Mutating a minibinder against an Lcl C-terminal domain protein

The target was an Lcl C-terminal domain-containing protein from Burkholderiales, possibly one domain of a larger chain. Its site consisted mostly of loops and strand residues, mixing aromatic side chains with charged ones.

Target sequence: MFTSNSLVLACAAFTCLPALSAQQCEGPLKRNAADFSALGDGSQVFDKSNNLIWMRCIEDQTWNGSTCVARDPDAVNPGPRVTYQQAKALAAEKSTIDERWRIPTRKELLTLREPNCYNPSQNLTVFPTKPAWSSDGAFWSSTPEAKGVSVVSAIGTSDAWATTDEASTNHVRLVRTPPPPQKK

Starting binder, 69 residues: MSELEKKFVEEMKKLFEEGEKNLNSKFFFKARRLDRELKKRGLPLIQKILRDLMKKFMKKNGKEFVFLD

Structure prediction before any mutation:
Amino acid sequence: MFTSNSLVLACAAFTCLPALSAQQCEGPLKRNAADFSALGDGSQVFDKSNNLIWMRCIEDQTWNGSTCVARDPDAVNPGPRVTYQQAKALAAEKSTIDERWRIPTRKELLTLREPNCYNPSQNLTVFPTKPAWSSDGAFWSSTPEAKGVSVVSAIGTSDAWATTDEASTNHVRLVRTPPPPQKK
Amino acid sequence: MSELEKKFVEEMKKLFEEGEKNLNSKFFFKARRLDRELKKRGLPLIQKILRDLMKKFMKKNGKEFVFLD
């Protein structure tokens, strides 16, 4: 759907290069890469300041060792956007006895915000994202609102709106709380 | 209406003209920057107008929208 697929790639010489909207920043980054530590194969990152472990890739993308790539590059869907119920199911599916994944709260999502940047409003070294993904770039949160839950835009300046419309679909970045240190 | 207020009203008009043409991340960034500036300058009536216009505009685009403070 997005690029005319092969048309963009076939025109590597000129107009078919992805002349994408790149991230634009009007000031310094606030969440430096040093605030995060890669875990395991790098698919998860630990945010030391907030004691949170994040999936590095949004759902339906996969960490390939250096960046996030679509699980199915030929999928017809416009990108990895899901309903709220699907997001809950994804969190449950990813969870193990030792890793309890969940939808983040709005406050947690806002800790990833780069308030001086847009497209997206987050650190691309830590959370690499293709710039051409959905222009509305909203992420589900679990924070209740009067008419559902809030979502957080990662494309703009991390503003939010409320929705429980079952037909609404948004992106998901899963989070977990590390277990307390084992004591002795 | 003061000259400062007239300037912000004109800026809002340009913002939504751009949004009609291209609803993108730059539009949201500019809208939020304008909202913050109106708050900073103590112009709550114009800020409310901006917020009401944003809600109406986004509803036209299938979303119920509110700026978070």
């Amino acid at each position: 759907m997005f690029t005319s697929n092969s048309l963009v790639l076939a025109c590597a010489a000129f107009t078919c290069l992805p002349a994408l909207s790149a991230q634009q920043c009007e000031g310094p980054l606030k969440r430096n890469a040093a605030d995060f530590s890669a875990l395991g194969d790098g698919s998860q990152v630990f945010d030391k300041s907030n004691n949170l472990i994040w999936m590095r890739c949004i759902e339906d993308q996969t960490w390939n060792g250096s960046t996030c790539v679509a699980r199915d590059p030929d999928a017809v869907n416009p990108g990895p956007r899901v309903t709220y119920q699907q997001a809950k199911a994804l969190a449950a599916e990813k969870s193990t006895i030792d890793e309890r994944w969940r939808i983040p709260t709005r406050k947690e999502l806002l800790t990833l915000r780069e308030p001086n940047c847009y497209n997206p409003s987050q650190n691309l070294t830590v959370f690499p994202t293709k710039p051409a993904w959905s222009s509305d770039g909203a992420f589900w949160s679990s924070t209740p609102e009067a008419k559902g839950v809030s979502v957080v835009s990662a494309i703009g300046t991390s503003d939010a709106w409320a929705t429980t419309d079952e037909a609404s679909t948004n992106h998901v970045r899963l989070v977990r709380t590390p277990p307390p240190p084992q004591k002795k | 209406m003061s000259e400062l207020e007239k300037k912000f009203v004109e800026e809002m008009k340009k913002l939504f003209e751009e949004g009609e043409k291209n609803l993108n991340s730059k539009f949201f960034f500019k809208a939020r920057r304008l909202d913050r500036e109106l708050k900073k300058r103590g112009l709550p009536l114009i800020q409310k107008i901006l917020r009401d216009l944003m809600k109406k505009f986004m509803k036209k685009n299938g979303k119920e929208f509110v700026f978070l403070d």

At the outset, the binder's second helix lay against target Glu26, Tyr118 and Thr157, while its C-terminal loop ran along target Asp159 to Trp161. Every structure and effect described here came from a computed prediction of the interface, with nothing measured.

The first variant, Arg33Tyr in the binder's second helix, was predicted to bind more loosely than the starting design. Arg33 had formed a salt bridge with target Glu26, which tyrosine cannot replace. That loss may have mattered, but the variant could not be placed reliably on the target, and the starting design remained the current lead.

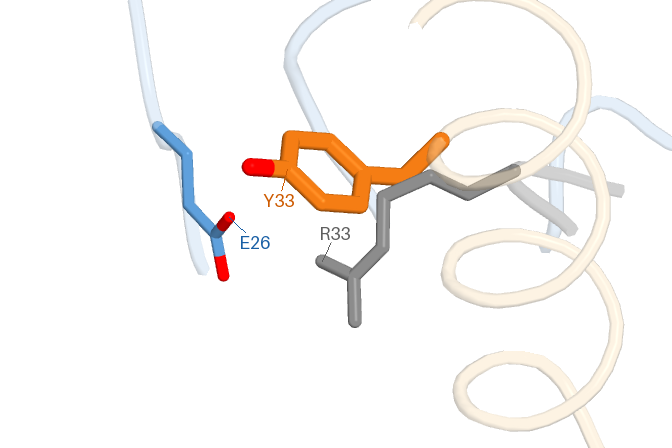
Arg33Tyr beside target Glu26, with the old side chain gray, the new one orange and the target blue. Throughout, dashed lines are the polar contacts of just the one model drawn; a bond that most other predictions lack is treated as absent in the text.

Lys26Ser, in the same helix, probably impaired binding as modelled. Binder Lys26 had rested against target Tyr118, and with serine no dependable arrangement emerged. Lysine's long hydrocarbon stem can cover an aromatic ring, and serine was presumably too short to do so. Lys26 stayed.

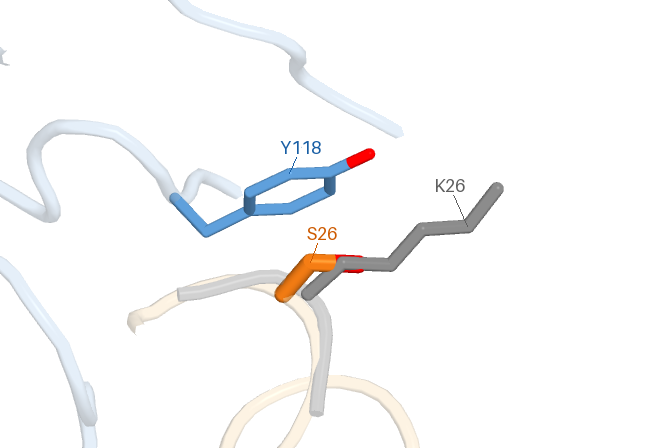
Lys26Ser beside target Tyr118.

According to the prediction, Arg32Tyr with Val66Ile made the binder better at holding the target. On the second helix, Tyr32 gave up arginine's salt bridge to target Asp159 but kept target Thr157 and added Arg113, Pro115 and Ser158. In the binder's terminal loop, Val66 had only grazed the surface, whereas Ile66 packed against target Glu145 and Ala160 and made a backbone hydrogen bond with the latter. Either mutation could explain the gain, and both were carried forward.

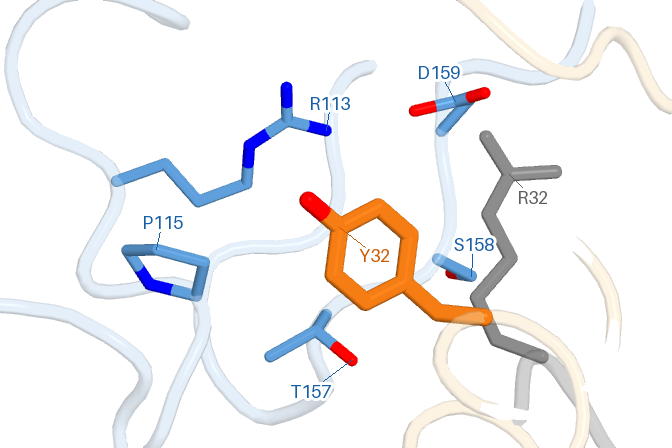
Arg32Tyr among target Arg113, Pro115, Thr157, Ser158 and Asp159.

Pairing the reversion Tyr32Arg with Glu64Thr gave a variant predicted to be looser than the current lead, and it was dropped. Arg32 hydrogen-bonded to the backbone of target Pro115, but brought its positive charge close to target Arg113. In the terminal loop, Thr64 touched target Trp161 while losing glutamate's salt bridge to target Lys147 and its backbone bond to target Ala162. Repulsion, lost anchoring or both may have been responsible.

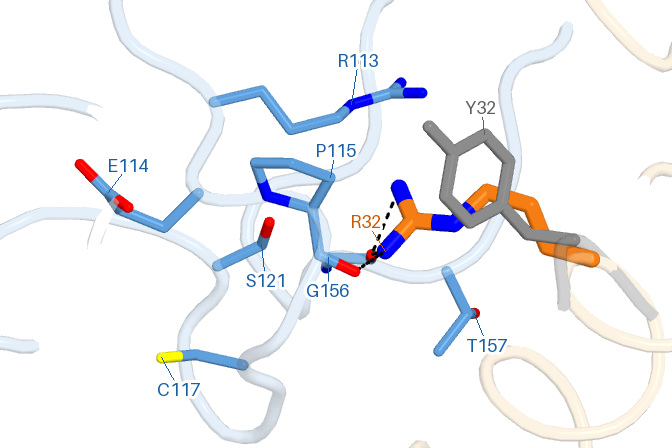
Tyr32Arg with nearby target residues, including Arg113, Pro115 and Thr157.

Lys21Ala, in the first helix, probably made no difference to computed binding. Neither side chain had any lasting contact with the target, which fits a position outside the interface. The current lead kept its lysine.

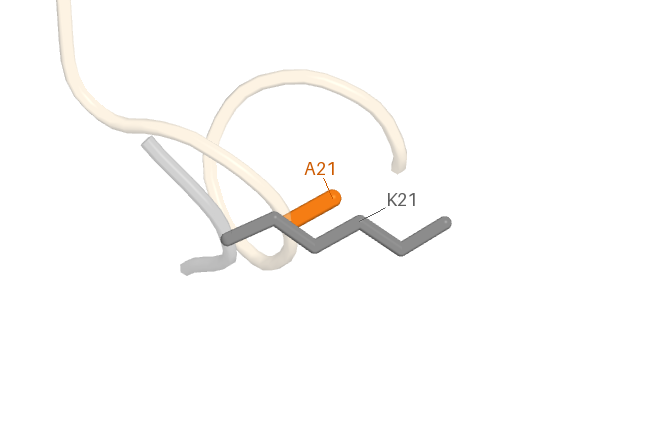
Lys21Ala, with no target residue near enough to be drawn.

The prediction for Ile66Ala was a weaker hold on the target. Isoleucine's packing against target Glu145 and Ala160 disappeared, the backbone hydrogen bond moved from target Ala160 to Asp159, and the binder shifted. A bulky side chain thus seemed to keep the loop in register with the target strand, and Ile66 was retained.

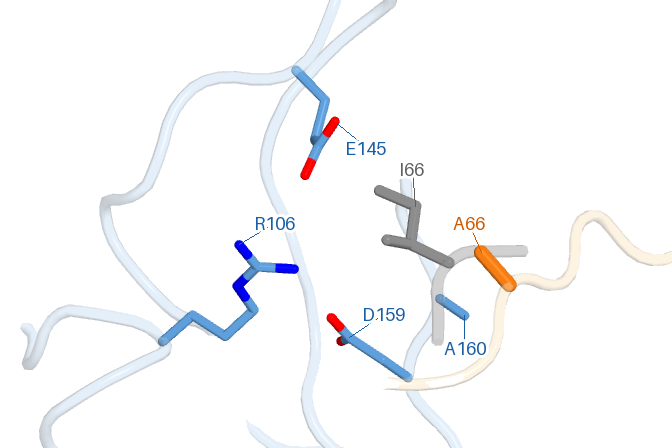
Ile66Ala among target Arg106, Glu145, Asp159 and Ala160.

Phe28Ile with Lys63Tyr came out looser than the current lead in the prediction. On the second helix, position 28 only brushed the target with either side chain. In the terminal loop, Lys63 had lain against target Trp161, while Tyr63 found no steady partner, and binder Ile66 also lost target Glu145. The loop appeared to suffer, though neither mutation could be singled out, and neither was kept.

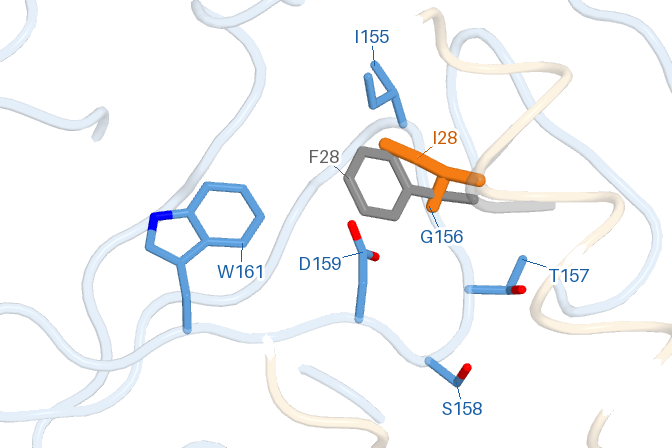
Phe28Ile with nearby target residues, including Ile155, Thr157, Ser158 and Asp159.

Ser25Val with Lys63Phe severely impaired modelled binding and was discarded. Ser25, early in the second helix, had touched target Ile155, and binder Lys63 had touched target Trp161. The variant had no trustworthy placement, so its contacts could not show which mutation did the damage.

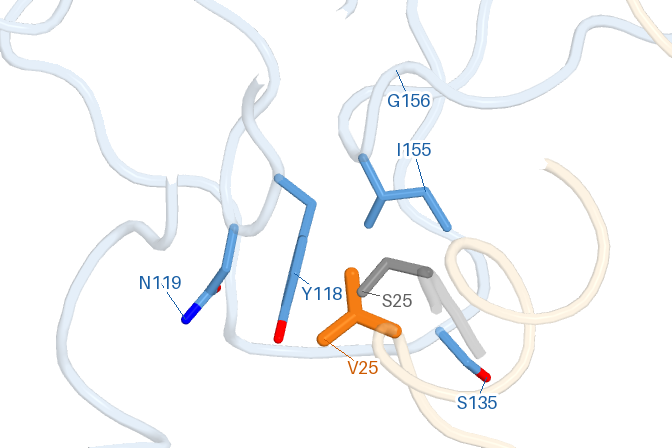
Ser25Val near target Tyr118, Asn119, Ser135, Ile155 and Gly156.

By the prediction, Ser25Pro gave the binder a better grip. Where serine had reached only target Ile155, proline also packed against target Tyr118, Asn119 and Trp133. Elsewhere, binder Phe28 settled onto target Trp133 and binder Lys63 gained a salt bridge to target Asp136. Proline is well tolerated at the start of a helix, and its compact ring plausibly suited this aromatic patch. It joined the current lead.

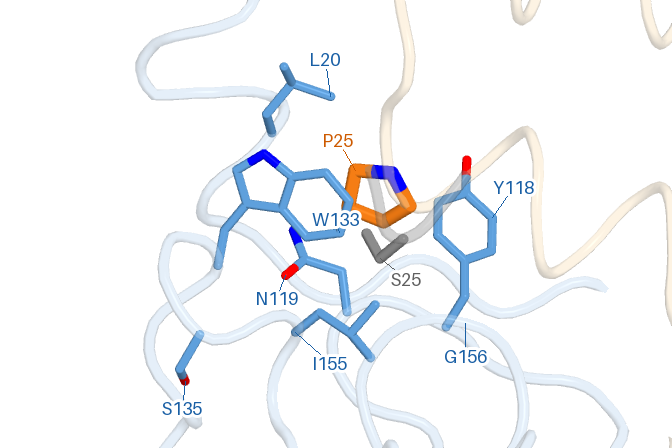
Ser25Pro with nearby target residues, including Tyr118, Asn119, Trp133 and Ile155.

Arg33Ser with Leu68Gln was predicted to be far looser than the current lead. Binder Arg33 by then only skimmed the target, whereas Leu68, near the binder's C terminus, packed against target Arg106, Leu110, Asp159 and Ala160. No convincing complex emerged, leaving the blame unresolved, and both mutations were set aside.

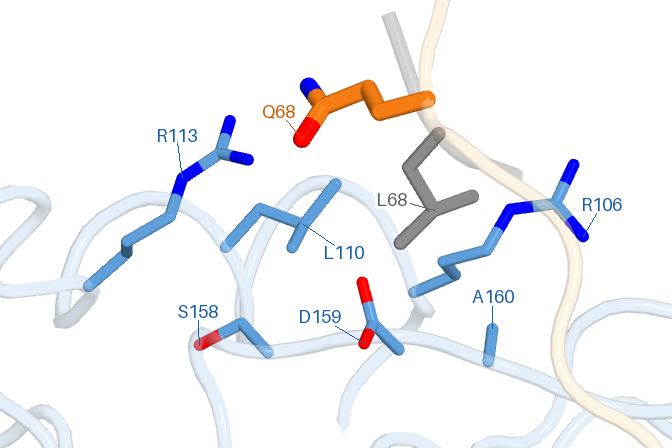
Leu68Gln, laid onto the earlier design's pose, near target Arg106, Leu110, Asp159 and Ala160.

Arg33Lys with Asn61Arg probably improved binding as computed, and both were adopted. In place of arginine's glancing contacts, Lys33 hydrogen-bonded to target Asn116 and the backbone of target Pro115, perhaps because its shorter reach suited that loop. Position 61, in the binder's third helix, had no steady target contact before or after. The contacts pointed toward Lys33, but no variant tested it alone.

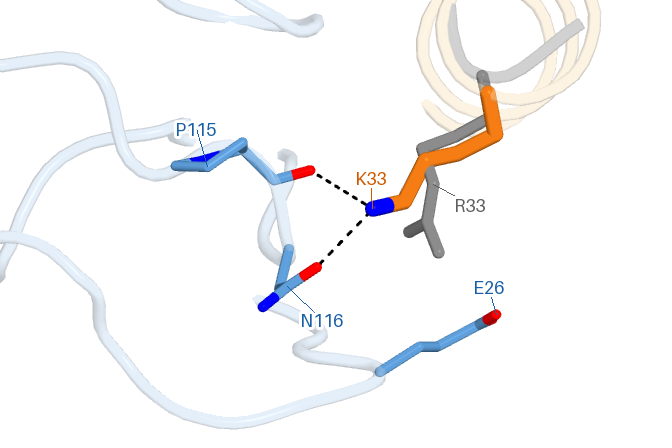
Arg33Lys beside target Glu26, Pro115 and Asn116.

According to the prediction, Phe28Asn left the binder worse at holding the target. Phenylalanine had packed against target Trp133 and Asp159. Asparagine hydrogen-bonded to that aspartate but lost the tryptophan, while binder Lys33 lost its bond to target Pro115 and binder Ile66 its contact with target Ala162. The new polar bond apparently could not repay the aromatic packing, so Phe28 stayed.

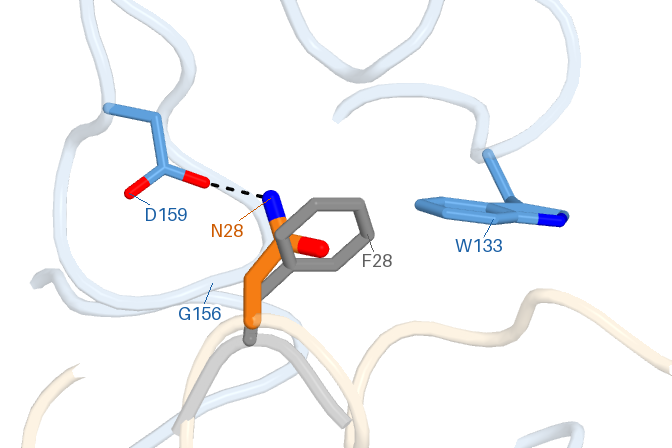
Phe28Asn beside target Trp133, Gly156 and Asp159.

Leu23Lys with Phe29Asn gave a much looser predicted complex and was rejected. Leu23, in the loop before the second helix, had touched target Trp133, and Phe29 on that helix had spread across target Glu26, Asn116, Cys117, Tyr118 and Thr157. The variant could not be positioned with any certainty. Making both side chains polar likely removed important hydrophobic packing, though their shares were unknown.

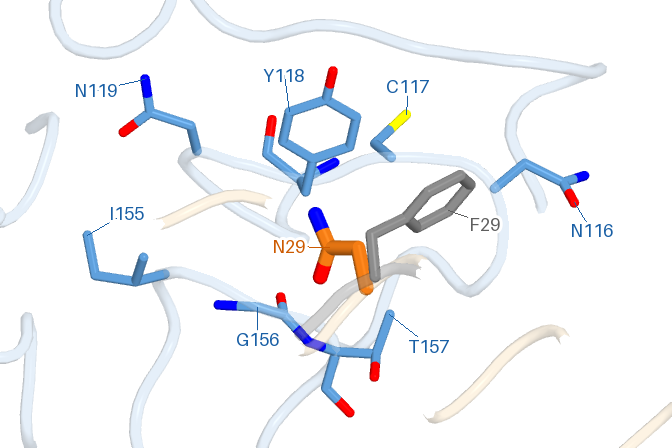
Phe29Asn, laid onto the earlier design's pose, near target Asn116, Cys117, Tyr118 and Thr157.

Leu68Asp probably strengthened modelled binding and entered the current lead. Aspartate gave up leucine's contacts with target Asp159 and Ala160, kept target Leu110, and turned simple packing against target Arg106 into a salt bridge. At this end of the binder, a complementary charge seemed worth more than broader nonpolar contact.

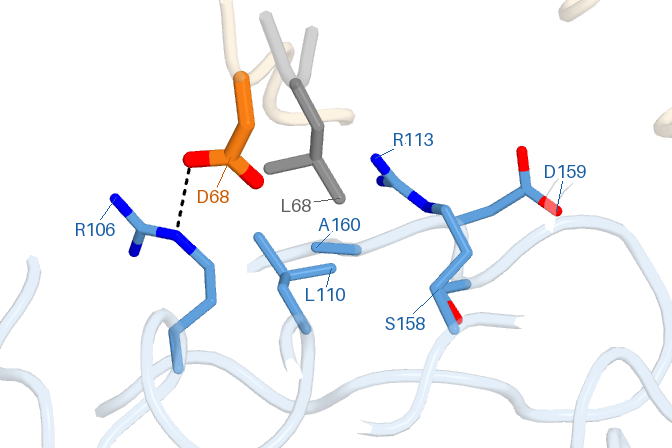
Leu68Asp with nearby target residues, including Arg106, Leu110, Asp159 and Ala160.

Tyr32Phe was predicted to weaken the binder's hold. Without its hydroxyl, the ring kept target Thr157 but lost Arg113 and Pro115. The neighbours rearranged too: binder Lys33 replaced binder Lys26 in a salt bridge with target Glu26, binder Arg36 took over Lys33's bond to target Pro115, and binder Pro25 lost target Tyr118. Binder Asp68 gained packing against target Arg106, evidently not enough to compensate. The hydroxyl may have helped seat the helix, although no hydrogen bond was seen for it. Tyr32 was kept.

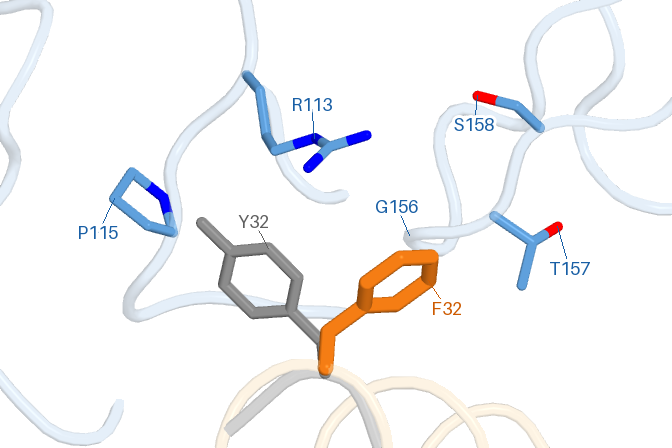
Tyr32Phe among target Arg113, Pro115, Gly156, Thr157 and Ser158.

The best design overall therefore carried Ser25Pro, Arg32Tyr, Arg33Lys, Asn61Arg, Val66Ile and Leu68Asp. It was predicted to bind far better than the start, with a confidently modelled interface.

Final sequence: MSELEKKFVEEMKKLFEEGEKNLNPKFFFKAYKLDRELKKRGLPLIQKILRDLMKKFMKKRGKEFIFDD

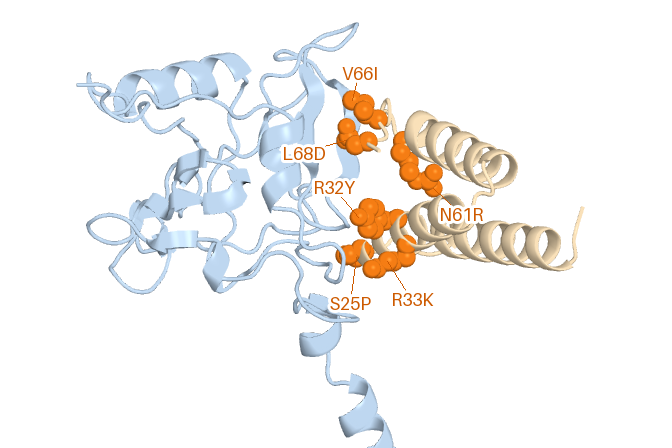
The final complex, with the target pale blue, the binder pale orange and side chains that differ from the start as orange spheres.

Taken together, the predictions favored a binder that held this target with both a helix and an extended loop. In and just before the helix, they favored nonpolar side chains: Leu23, Pro25 and Phe28 around target Trp133, and Phe29 against target Tyr118, with the clearest evidence for Pro25 and Phe28. Binder position 26 did better with a long lysine beside target Tyr118 and Glu26, position 32 with tyrosine against target Arg113 and Pro115, and position 33 probably with a lysine donating hydrogen bonds to target Pro115 and Asn116.

Along the binder's terminal loop, the predictions favored Lys63 by target Asp136 and Trp161, backbone pairing from positions 64 and 66 to the target strand, a bulky isoleucine at 66, and an acidic residue at 68 facing target Arg106. They disfavored shrinking binder position 26 or 66, making 28 polar, removing the hydroxyl at 32, or placing tyrosine at 33. On the weaker evidence of paired mutations, they also argued against polar residues at 23 and 29, valine at 25, a positive charge at 32 and an aromatic ring at 63.